# Learning a Binding Surface One Substitution at a Time

The target is a Gfo/Idh/MocA-like oxidoreductase N-terminal domain-containing protein from unclassified Zetaproteobacteria; the sequence shown may be one domain of it.

Target sequence: MVIVDYANIVIIGLGNVGTSFLKRVIHCSDLGLRIVCVVEPNETKGKKLAQNHAIAVADLDDMIGFGVAVDLIFDLTGDKNVWHTLKSRLADSGNQHTELISQRAIKAMWNILTDEPAPGASPSSTMHHTTYIFDL

Starting binder, a 72-residue minibinder and the first reference: SSLFETYTPEEIETLADEIAAVLSRIFGIPDSGNAILLEMLREYLEEKGIEAAIRFRERFRKLIEKVREAQQ

Modelled complex:
Amino acid sequence: MVIVDYANIVIIGLGNVGTSFLKRVIHCSDLGLRIVCVVEPNETKGKKLAQNHAIAVADLDDMIGFGVAVDLIFDLTGDKNVWHTLKSRLADSGNQHTELISQRAIKAMWNILTDEPAPGASPSSTMHHTTYIFDL
Amino acid sequence: SSLFETYTPEEIETLADEIAAVLSRIFGIPDSGNAILLEMLREYLEEKGIEAAIRFRERFRKLIEKVREAQQ
Repeated sequence: MVIVDYANIVIIGLGNVGTSFLKRVIHCSDLGLRIVCVVEPNETKGKKLAQNHAIAVADLDDMIGFGVAVDLIFDLTGDKNVWHTLKSRLADSGNQHTELISQRAIKAMWNILTDEPAPGASPSSTMHHTTYIFDL
Repeated sequence: SSLFETYTPEEIETLADEIAAVLSRIFGIPDSGNAILLEMLREYLEEKGIEAAIRFRERFRKLIEKVREAQQ
């Protein structure tokens, strides 16, 4: 089955979780995800990875300015202040299209979608018996 | 199981909504398939583990097949 729809995404935060998610999106071109930009103020391995793949690095203001061109924002910072700021900025801009996705949701979805444990998660299982769901 | 993160019912609803939004965008699932997808996600988030993941993927494959068939 071939996925032909693309969601335009932003990844906020390129620490352990964000970098691992970025790697997955980069290496799995059939995920139906197109990265508009990443937001990471610090010099992390993930930021370098994004730059090496010609993925735009933006600040929060520029990212919000893309408006409804963004389908999904993945807040992978784990920072409640960032989460509340994003919620507030989307509401203030009147953007009712863009969905904001939490780090916890990605970690939970990660355990469904891959044979590997999510970064920073501690699943007890060492068995990897499942196929990556996006390969459907 | 005791080693997986435990979610409250409210957290399960929130997480299921977020994950459904992602999967719906990627696989083109219409609103008519959303209720089934949410139920599947709630069941997985409650049980967790490798067997729950396998069941989710099998049901998800069938859901996508039905969605694509109905869109002909």

Every structure and every outcome below is computed; nothing here has been measured in an assay.

## Trial 1: I26V

I26 sits in helix 1 of the binder. Would I26V tighten or loosen the grip on the target?

Prediction: neither, likely. The variant ranks about level with the reference, which stays as it is. In the reference, I26 packs against L33 and F134 of the target. V26 keeps L33, loses F134 and picks up L31 instead. One nonpolar side chain replaces another that is only slightly larger, so a near-even trade is a reasonable inference.

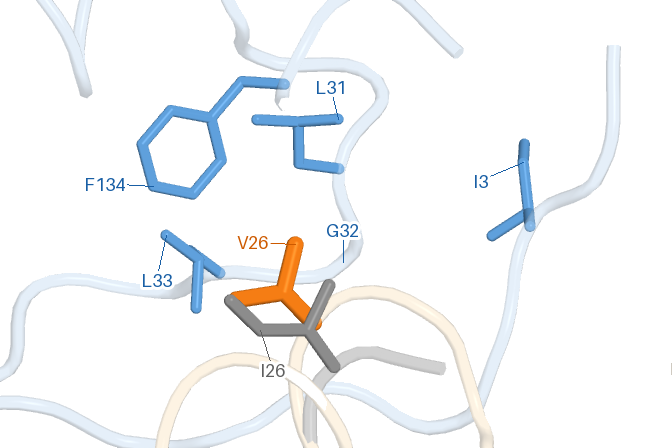
Close-up of I26V, with the old side chain in gray, the new one in orange and target residues I3, L31, G32, L33 and F134 in blue. In every panel, a dashed line is a polar contact in that particular model; the discussion ignores those that don't recur across predictions.

## Trial 2: E11W

E11 is also in helix 1. Would you expect E11W to loosen this binder's hold on the target?

Prediction: yes, it loosens, and by a large margin. The reference is kept. E11 forms a salt bridge with the target's R104, pairing a negative charge with a positive one. Tryptophan carries no charge, so it cannot replace that pairing, which probably contributes to the loss. The computed complex also becomes too uncertain for W11's own contacts to be read.

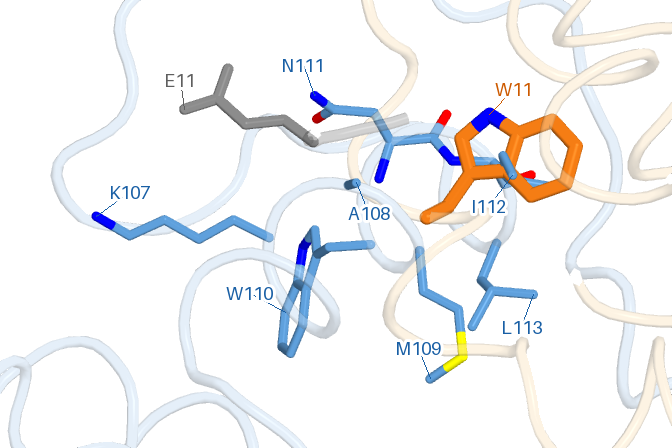
Close-up of E11W, with the variant laid onto the earlier design's pose and target residues K107, A108, M109, W110, N111, I112 and L113 drawn.

## Trial 3: R25E, A53G and R57W

Three substitutions arrive together: R25E in helix 1, and A53G and R57W in helix 3. Tighter or looser binding after R25E, A53G and R57W?

Prediction: looser, by a large margin. The reference does not change. In it, R25 forms a salt bridge with the target's D71, packs on L72 and hydrogen-bonds to the backbone of H97. R57 hydrogen-bonds to the backbone of I112 and to T130, while A53 only just reaches N111. The variant's placement on the target is not dependable, so its new contacts are unknown. E25 would put a negative charge where a positive one had paired with D71, a likely handicap, but the trial cannot divide the blame among the three.

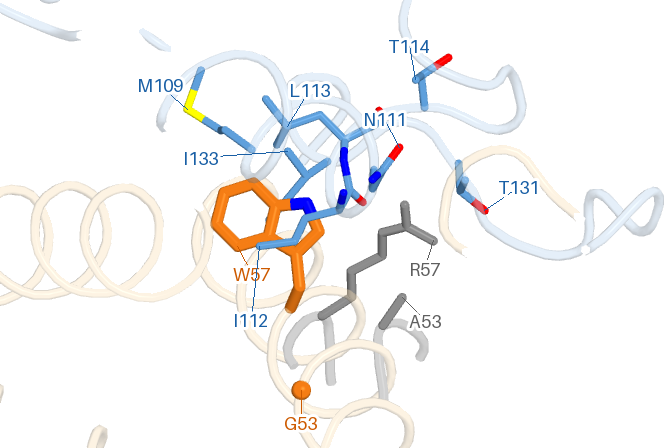
Close-up of R57W and A53G, with the variant laid onto the earlier design's pose and target residues M109, N111, I112, L113, T114, T131 and I133 drawn.

## Trial 4: L45W

L45 lies in helix 2. Explain how L45W changes binding to the target.

Prediction: it erodes binding, plainly though not drastically. The reference stays. L45 makes only slight contact with the target's A108, whereas W45 packs on I112. Elsewhere, the binder's R57 gains packing on L113, but I26 loses its packing on F134. The local contacts look richer, so they do not explain the result by themselves; the tryptophan's bulk may cost more than its new contact returns.

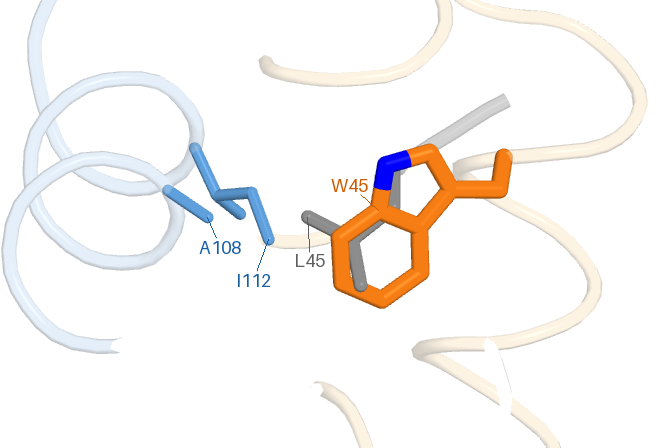
Close-up of L45W, with target residues A108 and I112 drawn.

## Trial 5: I26Y

Back to position 26 in helix 1. If the I26Y variant were made, would it lose grip on the target?

Prediction: yes, its grip would loosen, and by a lot. The reference holds. Y26 packs on L31 and L33, the same pair V26 touches in Trial 1, and likewise gives up F134. This time the binder's F60, in helix 3, also loses its packing on I133. Since valine reaches the same two leucines at little cost, the likelier problem is tyrosine's bulk, its polar hydroxyl, or both.

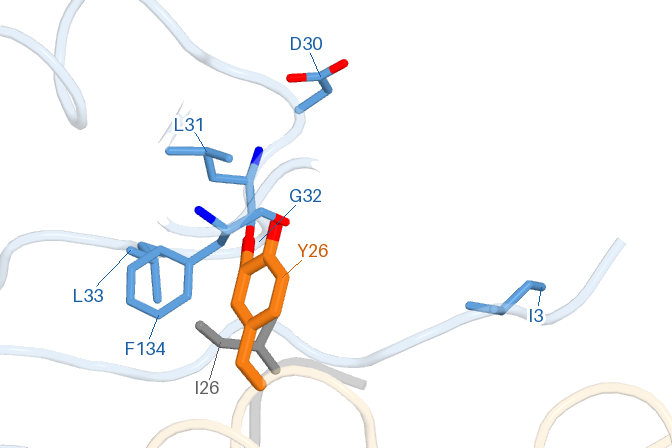
Close-up of I26Y, with target residues I3, D30, L31, G32, L33 and F134 drawn.

## Trial 6: I26M

The same position takes another side chain. Would I26M tighten or loosen the grip on the target?

Prediction: tighten it. The variant ranks better, so M26 is carried forward and this design becomes the reference. I26 packs on L33 and F134; M26 keeps both and adds L31. Methionine is long, flexible and nonpolar, which plausibly lets it cover more of this greasy patch than valine can, without tyrosine's rigid ring.

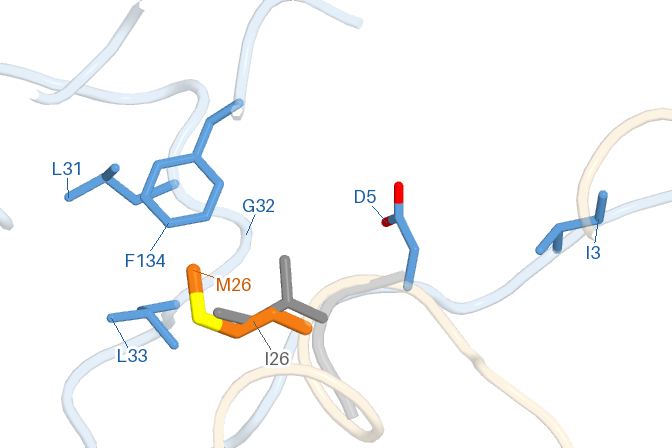
Close-up of I26M, with target residues I3, D5, L31, G32, L33 and F134 drawn.

## Trial 7: E11R, L15Q and R61M

The reference now carries M26. Two of these substitutions, E11R and L15Q, are in helix 1, and R61M is in helix 3. Would you expect E11R, L15Q and R61M to loosen this binder's hold on the target?

Prediction: yes, it loosens, by a large margin. The reference remains. Before the change, E11 forms a salt bridge with the target's R104, L15 packs on R104 and A105, and R61 hydrogen-bonds to Y132 and packs on L136. Afterward, the binding pose cannot be trusted, so no replacement contacts can be named. Arginine at 11 would bring a positive charge toward the positive R104, a probable penalty, yet the three effects remain tangled.

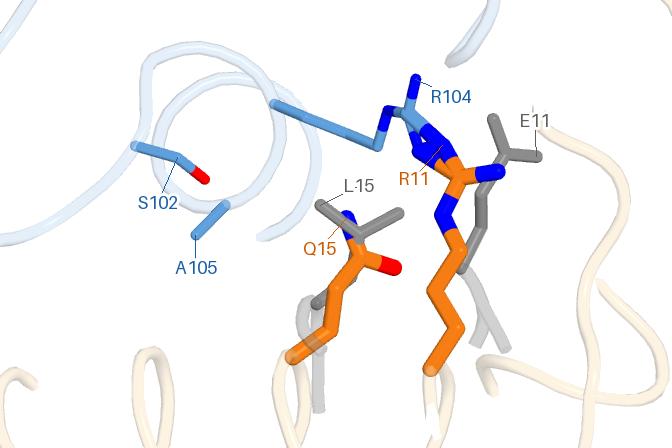
Close-up of L15Q and E11R, with target residues S102, R104 and A105 drawn.

## Trial 8: L3Q

L3 belongs to the loop before helix 1. Tighter or looser binding after L3Q?

Prediction: neither, really. The two designs rank about the same, and the reference is kept. Neither L3 nor Q3 holds a lasting contact with the target. With nothing to lose at this position, swapping a nonpolar side chain for a polar one apparently matters little.

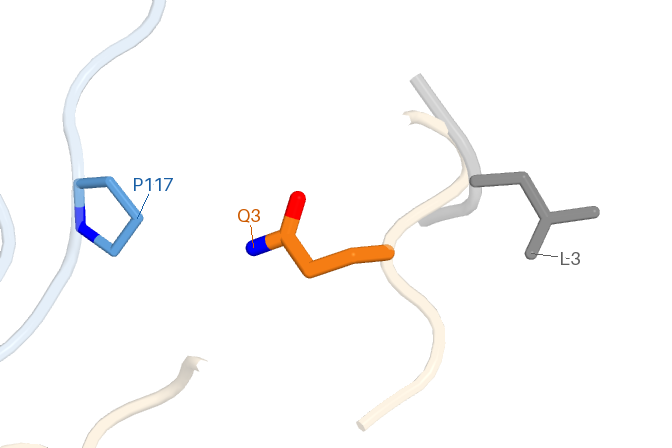
Close-up of L3Q, with the old binder laid onto the new pose and target residue P117 drawn.

## Trial 9: L15H

L15 is in helix 1, one turn along from E11. Explain how L15H changes binding to the target.

Prediction: it erodes binding, to a plain degree. The reference stands. L15 packs on both R104 and A105 of the target, while H15 keeps only A105. The binder's E5 gains a salt bridge with R104, but that does not rescue the variant. Histidine is more polar than leucine, and so probably a poorer packing partner here.

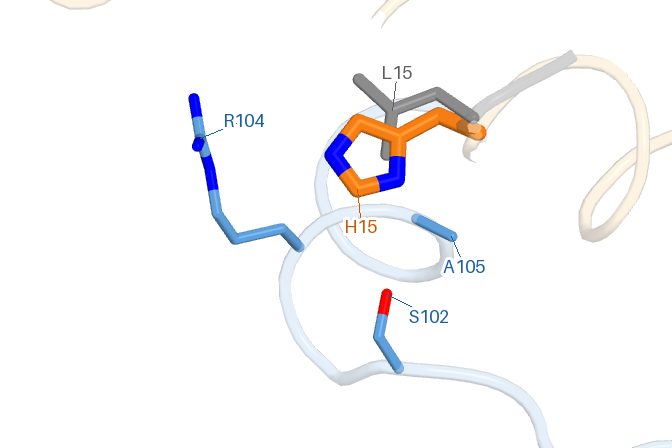
Close-up of L15H, with target residues S102, R104 and A105 drawn.

## Trial 10: Y7F, E18D and R25Y

Y7F falls in the loop before helix 1; E18D and R25Y fall within that helix. If the Y7F, E18D and R25Y variant were made, would it lose grip on the target?

Prediction: yes, its grip would loosen, plainly. The reference carries on. F7 still packs on the target's R104, and Y25 still packs on A7, D71 and L72, just as R25 does. The clearest change is at 18: E18 packs on I101 and A105 and hydrogen-bonds to S102, both to its backbone and to the residue itself, while D18 keeps the packing but loses both hydrogen bonds. Aspartate's shorter side chain may explain that loss. The binder's R57 also stops packing on Y132, and the trial does not isolate any one cause.

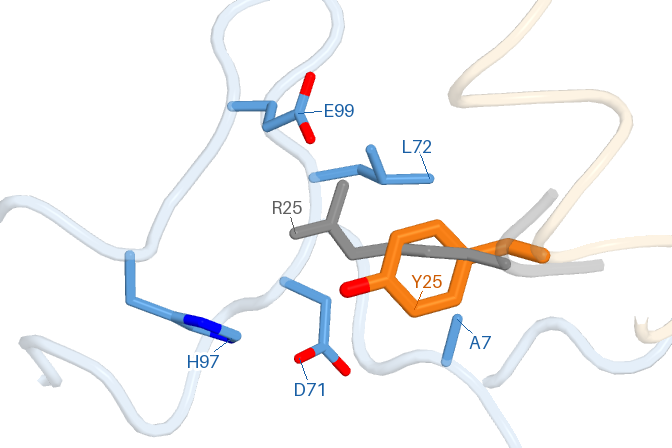
Close-up of R25Y, with target residues A7, D71, L72, H97 and E99 drawn.

## Trial 11: E11R, R57W and I64V

E11R is in helix 1; R57W and I64V are in helix 3. Would E11R, R57W and I64V tighten or loosen the grip on the target?

Prediction: loosen it, by a large margin. The reference is unchanged. There, E11 forms its salt bridge with the target's R104, R57 hydrogen-bonds to the backbone of I112 and T114 and packs on I112 and Y132, and I64 packs on L136. The variant has no reliable computed pose to compare. Reversing the charge at 11 and removing arginine's hydrogen-bonding group at 57 are both plausible causes, and this trial cannot choose between them.

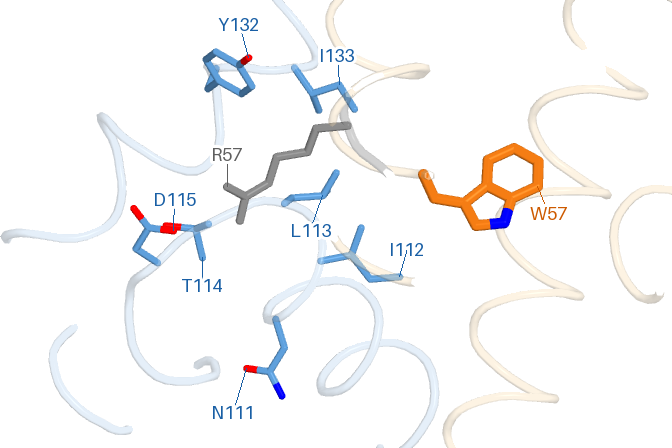
Close-up of R57W, with the variant laid onto the earlier design's pose and target residues N111, I112, L113, T114, D115, Y132 and I133 drawn.

## Trial 12: R57Y

Here position 57 in helix 3 changes alone. Would you expect R57Y to loosen this binder's hold on the target?

Prediction: yes, it loosens, and the drop is large. The reference stays put. R57 hydrogen-bonds to the backbone of the target's I112 and T114 and packs on I112 and Y132. The computed complex loses its certainty with Y57, leaving no new contacts to describe. Tyrosine is neutral and has fewer hydrogen-bonding groups than arginine, so it probably cannot stand in for it.

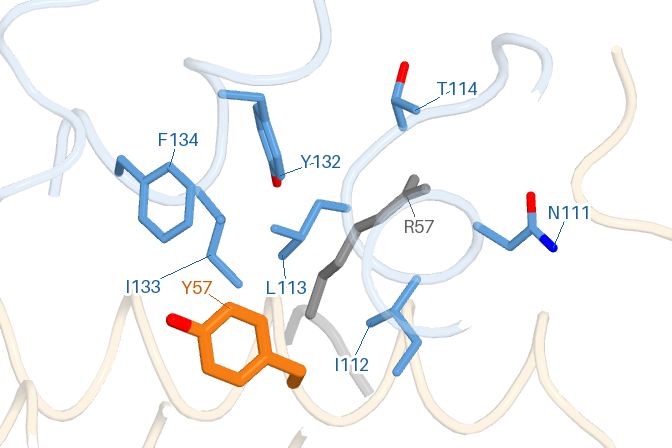
Close-up of R57Y, with the variant laid onto the earlier design's pose and target residues N111, I112, L113, T114, Y132, I133 and F134 drawn.

## Trial 13: E18A

Position 18 in helix 1 also gets a trial of its own. Tighter or looser binding after E18A?

Prediction: looser, plainly. The reference is retained. E18 packs on the target's I101 and A105 and makes two hydrogen bonds to S102, one of them to its backbone. A18 makes only faint contact with I101 and A105, and both hydrogen bonds vanish. Alanine's small, nonpolar side chain cannot make them, which likely accounts for much of the loss; a new salt bridge from the binder's E5 to R104 does not make up for it.

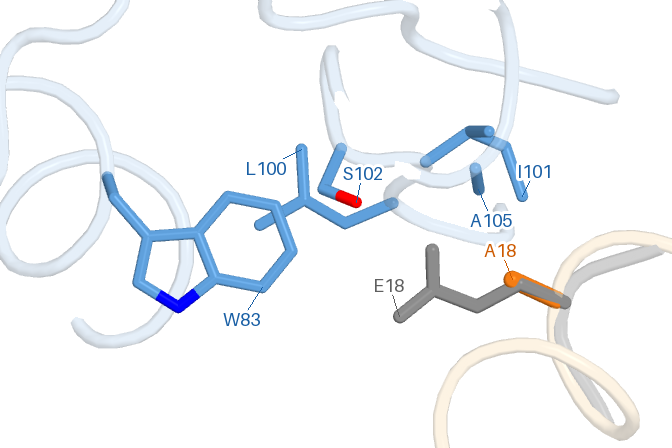
Close-up of E18A, with target residues W83, L100, I101, S102 and A105 drawn.

## Trial 14: A53W

A53 is in helix 3, one turn before R57. Explain how A53W changes binding to the target.

Prediction: it erodes binding, plainly. The reference persists. A53 packs on the target's I112, whereas W53 packs on N111, and the whole binder shifts its pose. R57 loses its hydrogen bond to the backbone of T114 and its packing on Y132, and F60 loses its packing on I133. Tryptophan is far larger than alanine, so crowding is the likely reason.

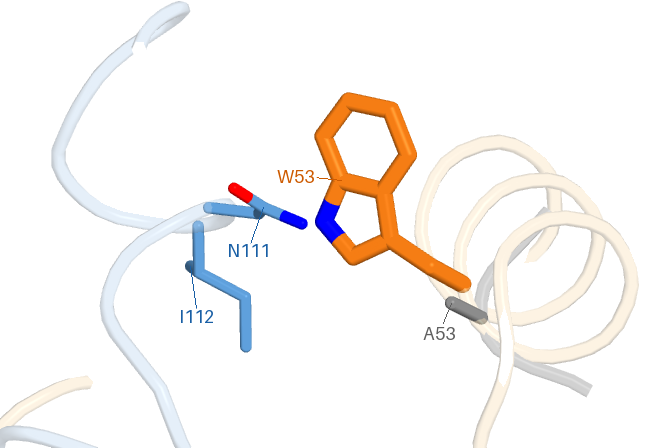
Close-up of A53W, with target residues N111 and I112 drawn.

## Trial 15: E11R, R25I and F27W

All three substitutions lie in helix 1. If the E11R, R25I and F27W variant were made, would it lose grip on the target?

Prediction: yes, its grip would loosen, by a large margin. The reference is not replaced. R11 now packs on the target's R104, like charge beside like charge, where E11 had made a salt bridge. I25 keeps A7 and L72 but drops D71, W27 still packs on L136 as F27 does, and the binder's Y7 loses its packing on R104. The charge clash is a likely contributor, though its share cannot be separated from the rest.

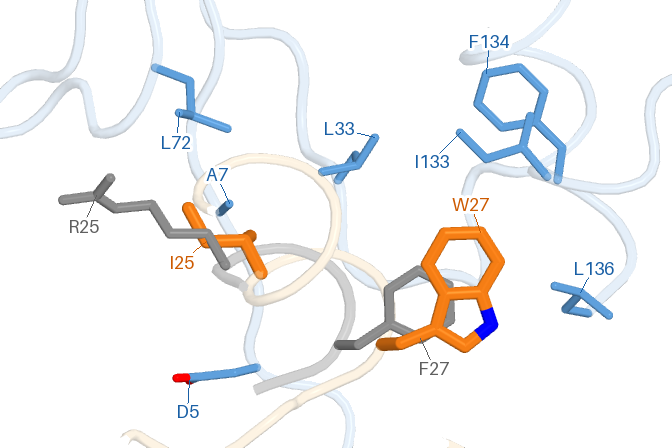
Close-up of R25I and F27W, with target residues D5, A7, L33, L72, I133, F134 and L136 drawn.

## Trial 16: R25Y, Y44V and R61P

The substitutions fall in three helices: R25Y in helix 1, Y44V in helix 2 and R61P in helix 3. Would R25Y, Y44V and R61P tighten or loosen the grip on the target?

Prediction: tighten it. The variant ranks better, and all three substitutions join M26 in the new reference. Y25 packs on A7, D71 and L72 as R25 does, and V44 still packs on I112 as Y44 does. P61 gives up R61's hydrogen bond to Y132 and its packing on L136. Elsewhere, R57 loses packing on Y132 and F60 loses I133, while the binder's loop gains ground: L3 makes a backbone hydrogen bond to N111, and F4 packs on N111 and I112. Those loop contacts may help outweigh the losses, but which substitution brings them is unknown.

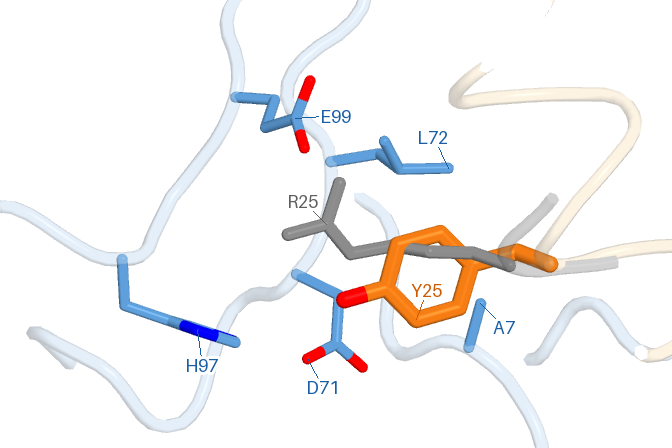
Close-up of R25Y, with target residues A7, D71, L72, H97 and E99 drawn.

## The final design

The best design overall is the one from Trial 16. It differs from the start by R25Y, I26M, Y44V and R61P, and it is predicted to bind better than the start.

Final binder: SSLFETYTPEEIETLADEIAAVLSYMFGIPDSGNAILLEMLREVLEEKGIEAAIRFRERFPKLIEKVREAQQ

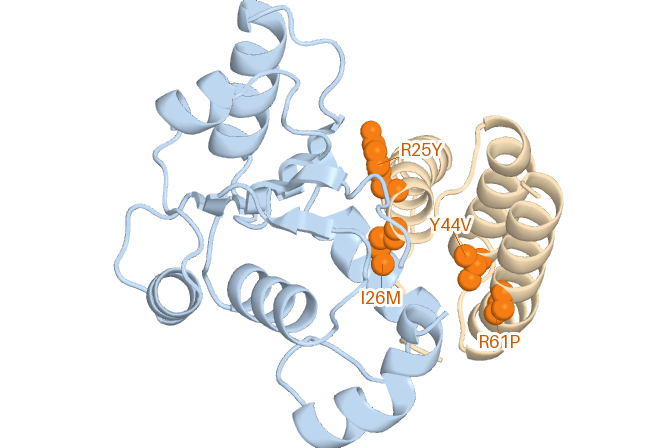
The whole final complex, with the target in pale blue, the binder in pale orange and the side chains that differ from the start shown as orange spheres.

## What this target wants from a binder

The predictions favor a binder whose first helix carries much of the interface. Near the target's positive R104, they favor an acid at 11: tryptophan alone costs a great deal, and arginine appears only in groups that fare badly. At 15, leucine is preferred to histidine for packing on R104 and A105. At 18, glutamate suits S102, where it can both hydrogen-bond and pack nearby; alanine is worse, and aspartate loses the hydrogen bonds in a group that also ranks worse.

Position 26 wants a flexible, nonpolar side chain against L31 and L33. Methionine is favored, valine roughly matches isoleucine, and tyrosine is poor. Position 25 is less settled: tyrosine keeps the packing on A7, D71 and L72, but it appears in one losing group and one winning group.

In helix 3, arginine at 57 looks hard to replace, since it hydrogen-bonds to the target's backbone around I112 and T114. Tyrosine there is costly by itself, and tryptophan appears only in losing groups. Around I112, modest nonpolar side chains seem to suffice: valine at 44 keeps its contact within the winning group, while tryptophan at 45 or 53 is predicted to hurt.

The things to avoid, then, are positive charge facing R104, lost hydrogen bonds at 18 and 57, and oversized side chains where the fit is already close. The loop before helix 1 can add contacts with N111 and I112, though what brings them about remains open.